# Swapping residues in a minibinder for a bacterial thioesterase domain protein

The target is a thioesterase domain-containing protein from Alphaproteobacteria.

Target sequence: MSGVFDISQIQNIIDVGIPHCADIGVKVEEISEAGVVMSLPYDDRFVGNPVSGVLHGGIITTLIDSASGMCIYVKMQKYIPIATLDLRIDYLKSAVPGRDVFAKATCYRLSKQIAFVRAIAYHDDPEDPIANSVSTFMLKSTASKPLNEASKKMVDKK

Starting minibinder, 88 residues: SLVREVLRQLRENGGKAKFTLRRRGRIIEVHVFLERGEKDDGRIKININVIDRDERELLGIYVVEVPERDLERSLEDVLREVIRDYAQ

Backbone model:
Amino acid sequence: MSGVFDISQIQNIIDVGIPHCADIGVKVEEISEAGVVMSLPYDDRFVGNPVSGVLHGGIITTLIDSASGMCIYVKMQKYIPIATLDLRIDYLKSAVPGRDVFAKATCYRLSKQIAFVRAIAYHDDPEDPIANSVSTFMLKSTASKPLNEASKKMVDKK
Amino acid sequence: SLVREVLRQLRENGGKAKFTLRRRGRIIEVHVFLERGEKDDGRIKININVIDRDERELLGIYVVEVPERDLERSLEDVLREVIRDYAQ
């Protein structure tokens, strides 16, 4: 990937812009024209059932949603605010306790206002996924609300 | 000048600098950091994060990749844009 937005820029968006994801240790592993691969390290904090060690379903959802958003930034090669419009996840099997989870996300269609994303979650083999996802995101091309107030007044007249 | 202060910090702090702006009573924190370009060809990426400190929200990102010899001029240009976009 030879764009200005590479691994370090996408990790920067996560670490600074999504504190929740930074807190749980989400990391960018790969970027390509095909999309992004991100990881979530296993942590006892994420266990939904302390007897079995099975992770909360919500943590897998969080990883998929964040990877899905990040692949949009990779495709656009710039930062603008985005919002999840729809996120559908088919959980195919339980995540194995004690193991890291990876998500691979691809933005397969990008219009002026909407991005369409596919993602999977998996442990070792993306051909043997834990979950599949299809999602849509709204692109908020003008999300500078406080600047809009000041900009209107400054633009009108000097 | 702000550009000279940022350059001083970049030299002293291993390619990192920060400063604040005020905007309608809010504190806007601006972080600048340098990286080597992708191709090992003497190019440098200037990265800037703009953060609303009170709400802990990422407001914007600027990334510019330039030859190292153009670092100071490019930094001046991008910082002027940041100030225009986020200061009163």
């Amino acid at each position: 990937m030879s764009g200005v937005f590479d691994i370090s820029q996408i990790q920067n968006i996560i670490d600074v812009g999504i504190p929740h994801c930074a807190d749980i240790g989400v990391k960018v592993e790969e970027i390509s024209e095909a999309g992004v691969v991100m990881s979530l390290p296993y942590d006892d904090r994420f266990v939904g059932n302390p007897v079995s060690g099975v992770l909360h379903g919500g943590i897998i959802t969080t990883l998929i949603d964040s990877a899905s958003g990040m692949c949009i930034y990779v495709k656009m090669q710039k930062y603008i605010p985005i919002a999840t419009l729809d996120l559908r996840i088919d959980y195919l099997k339980s995540a194995v306790p004690g193991r890291d989870v990876f998500a691979k996300a691809t933005c397969y269609r990008l219009s002026k206002q909407i991005a369409f994303v596919r993602a999977i979650a998996y442990h070792d083999d993306p051909e043997d996924p834990i979950a599949n996802s299809v999602s849509t995101f709204m692109l908020k091309s003008t999300a500078s609300k406080p600047l809009n107030e000041a900009s209107k007044k400054m633009v009108d007249k000097k | 000048s702000l550009v000279r202060e940022v350059l001083r910090q970049l030299r002293e702090n291993g390619g990192k600098a920060k400063f604040t702006l005020r905007r309608r009573g809010r504190i806007i924190e601006v972080h600048v950091f340098l990286e080597r370009g992708e191709k090992d060809d003497g190019r440098i990426k200037i990265n800037i994060n703009v953060i609303d400190r009170d709400e802990r929200e990422l407001l914007g990102i600027y990334v510019v990749e330039v030859p190292e010899r153009d670092l100071e001029r490019s930094l001046e240009d991008v910082l002027r844009e940041v100030i225009r976009d986020y200061a009163q």

The structures and binding outcomes here all come from computation, not measurement.

## K45Q

The first mutant puts K45Q into strand 3 of the starting design, our initial template. The swap is computed to be unfavorable.

The binder's K45 forms a salt bridge with target D6, hydrogen bonds to Q9 and the backbone of V4, and rests against V4. Glutamine can donate hydrogen bonds but is shorter and uncharged, so losing the salt bridge is a plausible cost. The mutant has no reliable modelled pose in which to check this, and K45 stays.

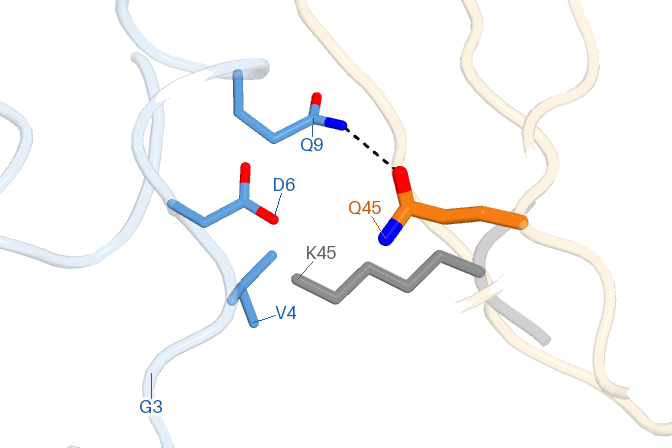
K45Q beside target G3, V4, D6 and Q9, with the old side chain in gray, the new one in orange and the target's residues in blue. Each close-up shows one of several predicted models, with close polar atoms joined by dashes; the text counts only contacts that most of the models share.

## F33L

On strand 2, F33L makes a poorer predicted binder. The template's phenylalanine lies against target N12. Leucine is also hydrophobic, but it lacks the broad, flat ring that may cover this asparagine well. That remains an inference, since the mutant's placement is uncertain. The template keeps F33.

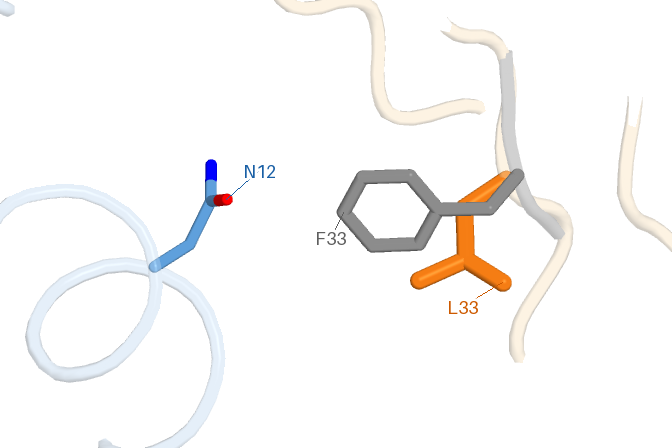
F33L next to target N12, with the mutant overlaid on the template's pose.

## R24A and K45E

This mutant combines R24A in a loop with K45E on strand 3, and predicted affinity is lower.

Both original residues form salt bridges, R24 with target E149 and K45 with target D6. Alanine removes the first charge, while glutamate reverses the second and could repel D6. Either swap might be responsible, and there is no dependable pose to help separate them. Neither is kept.

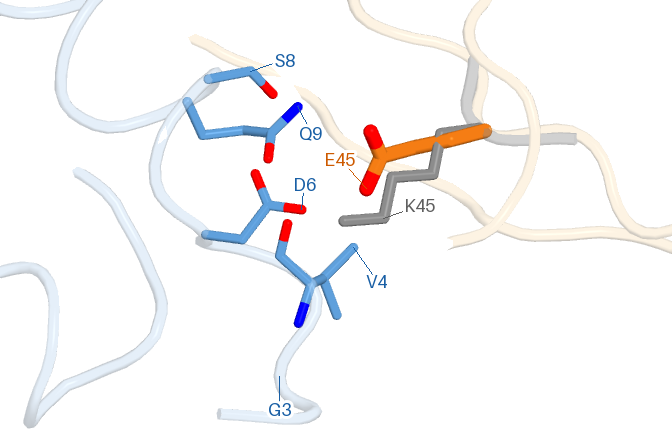
K45E near target G3, V4, D6, S8 and Q9, with the mutant superimposed on the template's pose.

## I61V

Trimming one carbon from a strand 4 side chain with I61V is predicted to be helpful.

The isoleucine touches target I13 and Y79. With valine, the binder shifts, and this position meets target F5 and Y79 instead. The contact remains hydrophobic, and both amino acids are β-branched, which suits a strand. The smaller one may let the sheet settle more comfortably against the target. This mutant becomes the template.

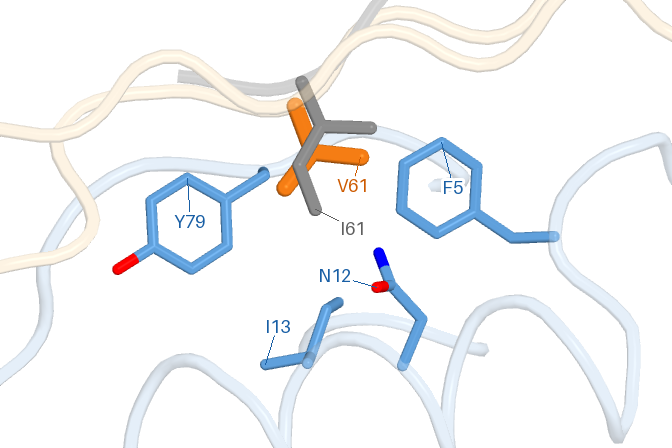
I61V among target F5, N12, I13 and Y79.

## K45R, N49S and V63A

Next come K45R and N49S on strand 3, with V63A on strand 4. Predicted affinity is far lower.

In the template, K45 bonds to target V4, D6 and Q9, N49 hydrogen bonds to target N12, and V63 nestles against target V4, F5 and Q9. Arginine keeps the charge but changes its geometry, serine has less reach, and alanine offers less hydrophobic surface. All could contribute, though the mutant cannot be placed with confidence. The template stands.

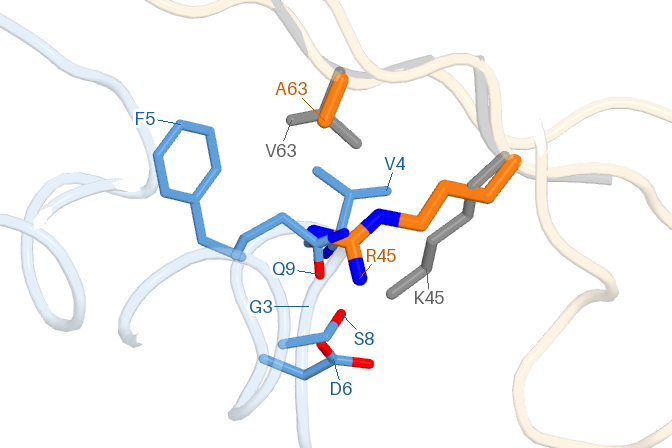
K45R and V63A overlaid on the template's pose, near target G3, V4, F5, D6, S8 and Q9.

## N47Q

Lengthening an amide on strand 3 with N47Q is predicted to be harmful.

The binder's N47 hydrogen bonds to target Q9. In a shifted pose, glutamine leans on Q9 and N12 and directs its hydrogen bond to N12. The longer side chain may fit these surroundings less well, but the contacts alone do not explain the drop. The template is unchanged.

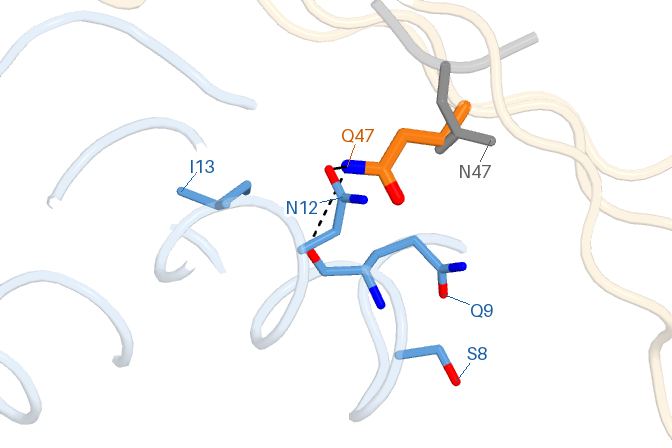
N47Q alongside target S8, Q9, N12 and I13.

## N47Q, N49I and V63L

Here N47Q is joined by N49I on the same strand and V63L on strand 4. The combination is a better predicted binder.

The pose is different. Q47 now hydrogen bonds to both target N12 and the backbone of Q9. Position 49 trades its hydrogen bond to N12 for packing against target N12, I13 and V16, a partly hydrophobic stretch of helix that suits isoleucine. L63 covers target V4, F5 and Q9, as valine did.

One reading is that Q47 takes over the bond to N12 while I49 adds nonpolar contact. No single swap can be credited, but one that is unfavorable alone can clearly belong to a favorable set. All three enter the template.

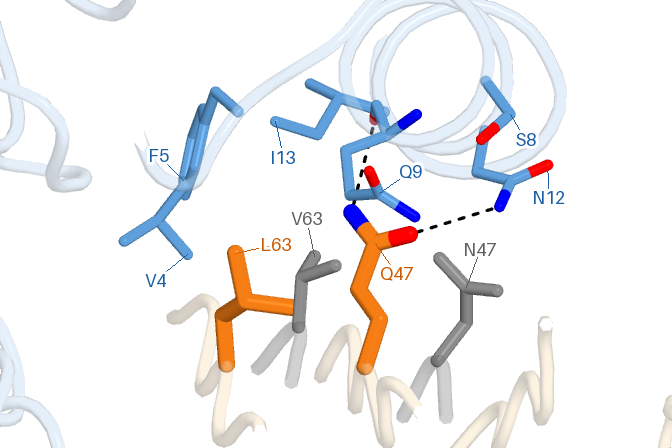
V63L and N47Q with target V4, F5, S8, Q9, N12 and I13.

## A87G

Near the binder's C-terminus, the loop swap A87G is predicted to be harmless, with no real gain. The pose shifts, but neither alanine nor glycine keeps a consistent contact with the target, which probably explains why the methyl group matters so little. The template retains A87.

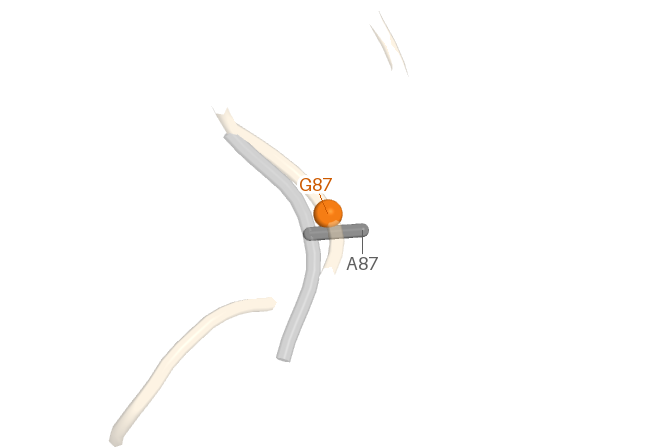
A87G with the old binder overlaid on the new pose and no target residue close enough to draw.

## I51V and G60D

Pairing I51V on strand 3 with G60D on strand 4 is computed to be favorable.

Both positions lie at the fringe of the interface. Before and after the swaps, position 51 only grazes target V16 and G17, and position 60 only brushes target Y79. The binder shifts, but these contacts offer no clear reason for the gain and do not show which swap matters. Both are carried forward.

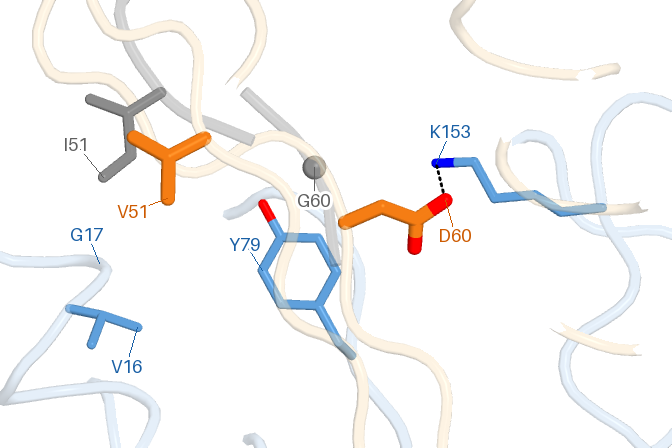
G60D and I51V near target V16, G17, Y79 and K153.

## K45H, V51M and E81S

With K45H and V51M on strand 3 and E81S on helix 2, the mutant is a far poorer predicted binder.

H45 keeps a hydrogen bond to target Q9 but loses the D6 salt bridge and the bond to the V4 backbone. M51 makes fuller contact with target V16 and G17, while S81 gives up a faint contact with target K152. As the pose shifts, binder E35 also loses its bond to Q9. Histidine, shorter and mostly neutral, is a likely contributor, though it is not tested alone. The swaps are dropped.

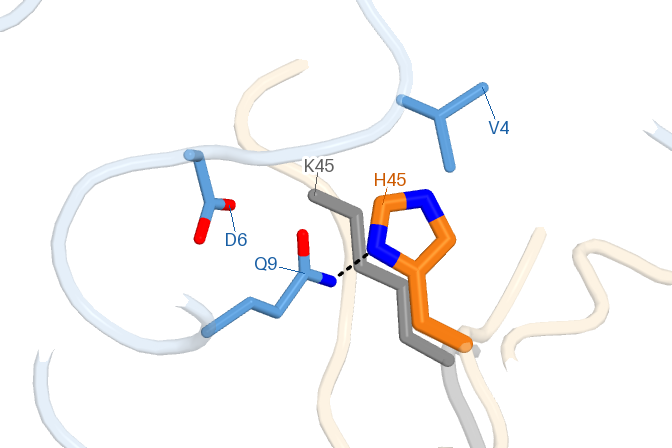
K45H facing target V4, D6 and Q9.

## H31L and I49M

Predicted affinity is lower when H31L on strand 2 accompanies I49M on strand 3.

Each position keeps its target partners: V16 for residue 31, and N12, I13 and V16 for residue 49. The pose moves, however. Binder V61 gains contact with target F5 and binder E35 moves away from the like charge of target D6, but binder R56 loses its salt bridge to target D23. That loss, or methionine's greater flexibility, may outweigh the gains. H31 and I49 remain.

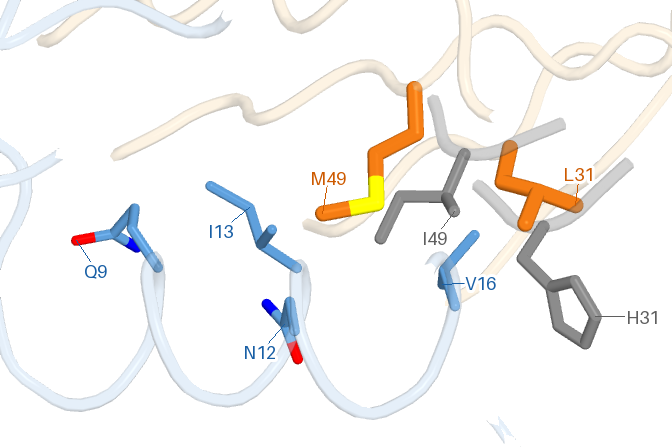
I49M and H31L against target Q9, N12, I13 and V16.

## K45I, D85E and Y86F

This mutant carries K45I on strand 3, plus D85E and Y86F on helix 2. The set is computed to be unfavorable.

I45 touches target V4 but cannot make lysine's salt bridge or hydrogen bonds. E85 just reaches target K145, and position 86 has no stable contact either way. Elsewhere, binder V61 picks up target F5 while L63 loses target Q9. The missing polar bonds at binder position 45 seem the likeliest cause, and the template stays as it is.

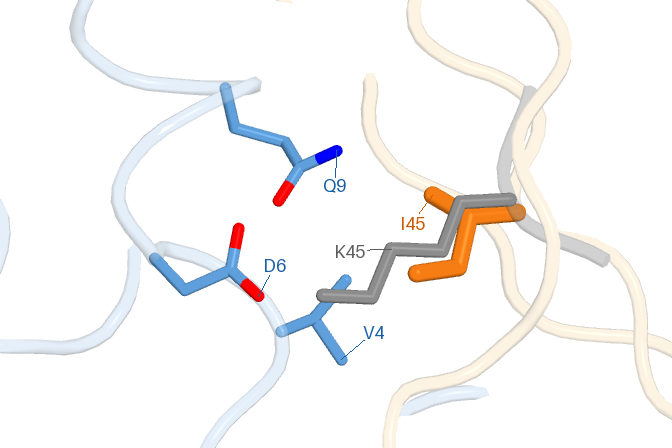
K45I beside target V4, D6 and Q9.

## Y62Q

On strand 4, Y62Q leaves predicted affinity about the same. Neither residue holds a lasting contact with the target, although a shift brings binder V61 against target F5. Side chains alternate sides along a strand, so position 62 probably points away from the surface that 61 and 63 engage. The swap is not adopted.

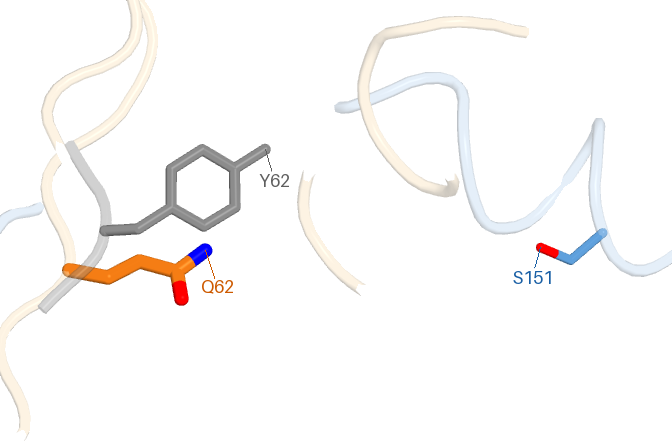
Y62Q with target S151.

## E35Y and V66A

Together, E35Y on strand 2 and V66A on strand 4 are predicted to be very harmful.

The template's E35 hydrogen bonds to target S8, Q9 and N12, despite lying near the negative D6. Tyrosine keeps only the bond to N12 and lies against the other two. In the shifted pose, binder K45 loses its links to D6 and Q9, E38 moves away from D6, and Y62 meets target A150. Position 66 makes no consistent contact, so the bulky ring may be disrupting the polar network, although V66A could affect the fold. Both are discarded.

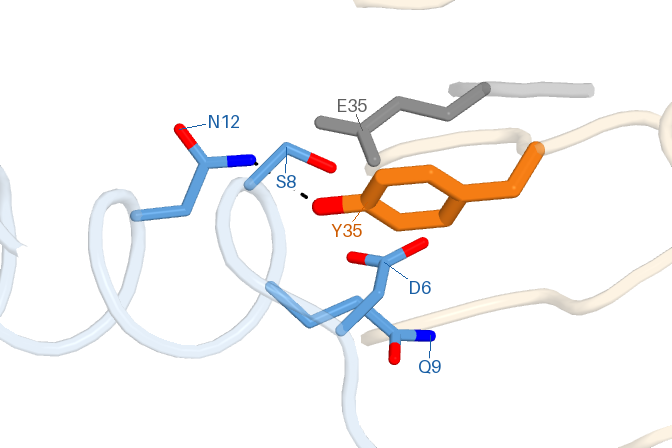
E35Y near target D6, S8, Q9 and N12.

## K45L and E65L

Two leucine swaps, K45L on strand 3 and E65L on strand 4, give a poorer predicted binder.

L45 rests on target V4 and Q9 without the hydrogen bonds or the D6 salt bridge. L65 loses glutamate's glancing contacts with target M1 through V4. Binder V61 again gains target F5 as L63 loses Q9. As with isoleucine, nonpolar contact at 45 appears not to replace lysine's bonds, though the second swap clouds the comparison. Neither is retained.

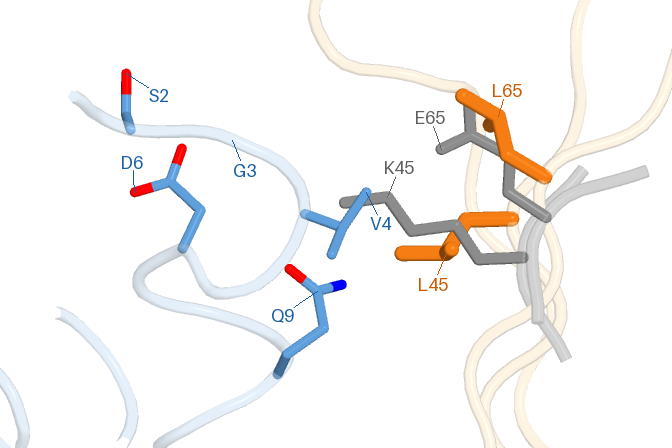
K45L and E65L with target S2, G3, V4, D6 and Q9.

## E38K

Reversing a loop charge with E38K is computed to be roughly neutral.

E38 sits near the like-charged target D6, so lysine might be expected to help. Yet it only skims D6 and forms no salt bridge, while binder E35 loses its hydrogen bond to target N12. Any relief from repulsion may be small or offset by that loss. E38 stays.

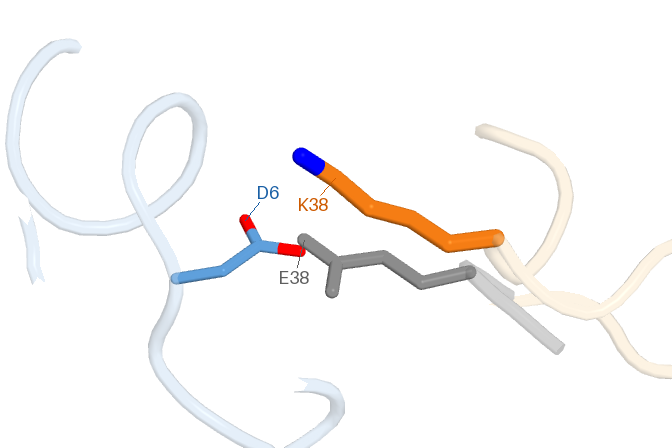
E38K near target D6, with the old binder superimposed on the new pose.

## E35K, Q47E and Y86K

Combining E35K on strand 2, Q47E on strand 3 and Y86K on helix 2 lowers predicted affinity.

K35 gains a salt bridge to target D6 and keeps the bond to S8, but loses those to Q9 and N12. E47 still bonds to target N12, though no longer to the Q9 backbone, and position 86 remains without a steady partner. Binder K45 also loses its hydrogen bonds to target V4 and Q9. The new charge pair apparently fails to repay the thinner network, and the template is kept.

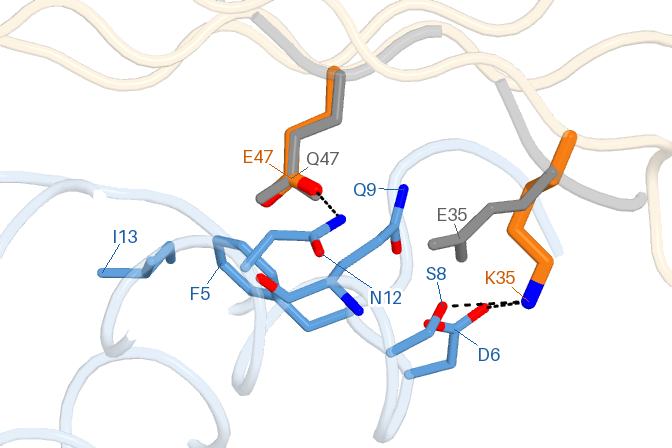
Q47E and E35K among target F5, D6, S8, Q9, N12 and I13.

## The final design

The best design is the template formed by adding I51V and G60D to the earlier I61V, N47Q, N49I and V63L. It is a far better predicted binder than the start, with a confidently modelled interface.

Final sequence: SLVREVLRQLRENGGKAKFTLRRRGRIIEVHVFLERGEKDDGRIKIQIIVVDRDERELLDVYLVEVPERDLERSLEDVLREVIRDYAQ

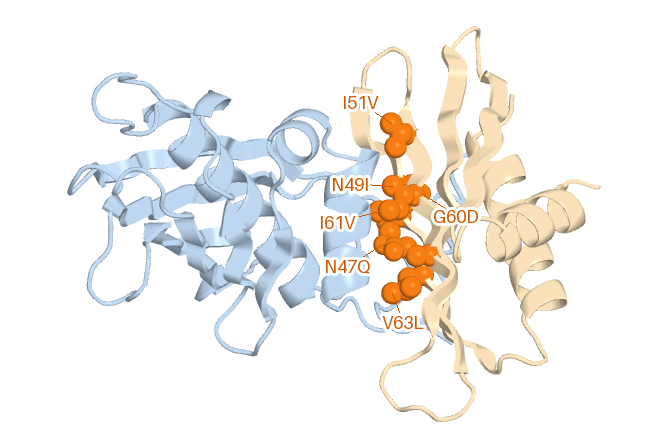
The whole final complex, with the target in pale blue, the binder in pale orange and the side chains that differ from the start as orange spheres.

## What this target wants from a binder

The predictions favor a sheet with a polar patch beside a hydrophobic one. The polar patch calls for lysine at binder position 45, reaching target D6, Q9 and the V4 backbone. Every mutant that replaces it has lower predicted affinity, although only K45Q tests the position alone. Binder E35 bonds to target S8, Q9 and N12, and Q47 to Q9 and N12, with that glutamine favored only in the company of I49 and L63.

For packing, the predictions favor an aromatic ring at binder position 33 over target N12 and V16, and branched hydrophobic residues nearby: I49 on target N12, I13 and V16, the compact V61 on target I13 and Y79, and L63 on target G3, V4, F5 and Q9. Binder H31 and L58 extend this surface to target V16, G17 and Y79, while R56 pairs with target D23.

The changes to avoid are those that trade the modelled hydrogen bonds around binder positions 35 and 45 for bulk, nonpolar contact or a single new salt bridge. The swaps tried at 38, 62 and 87 make little predicted difference.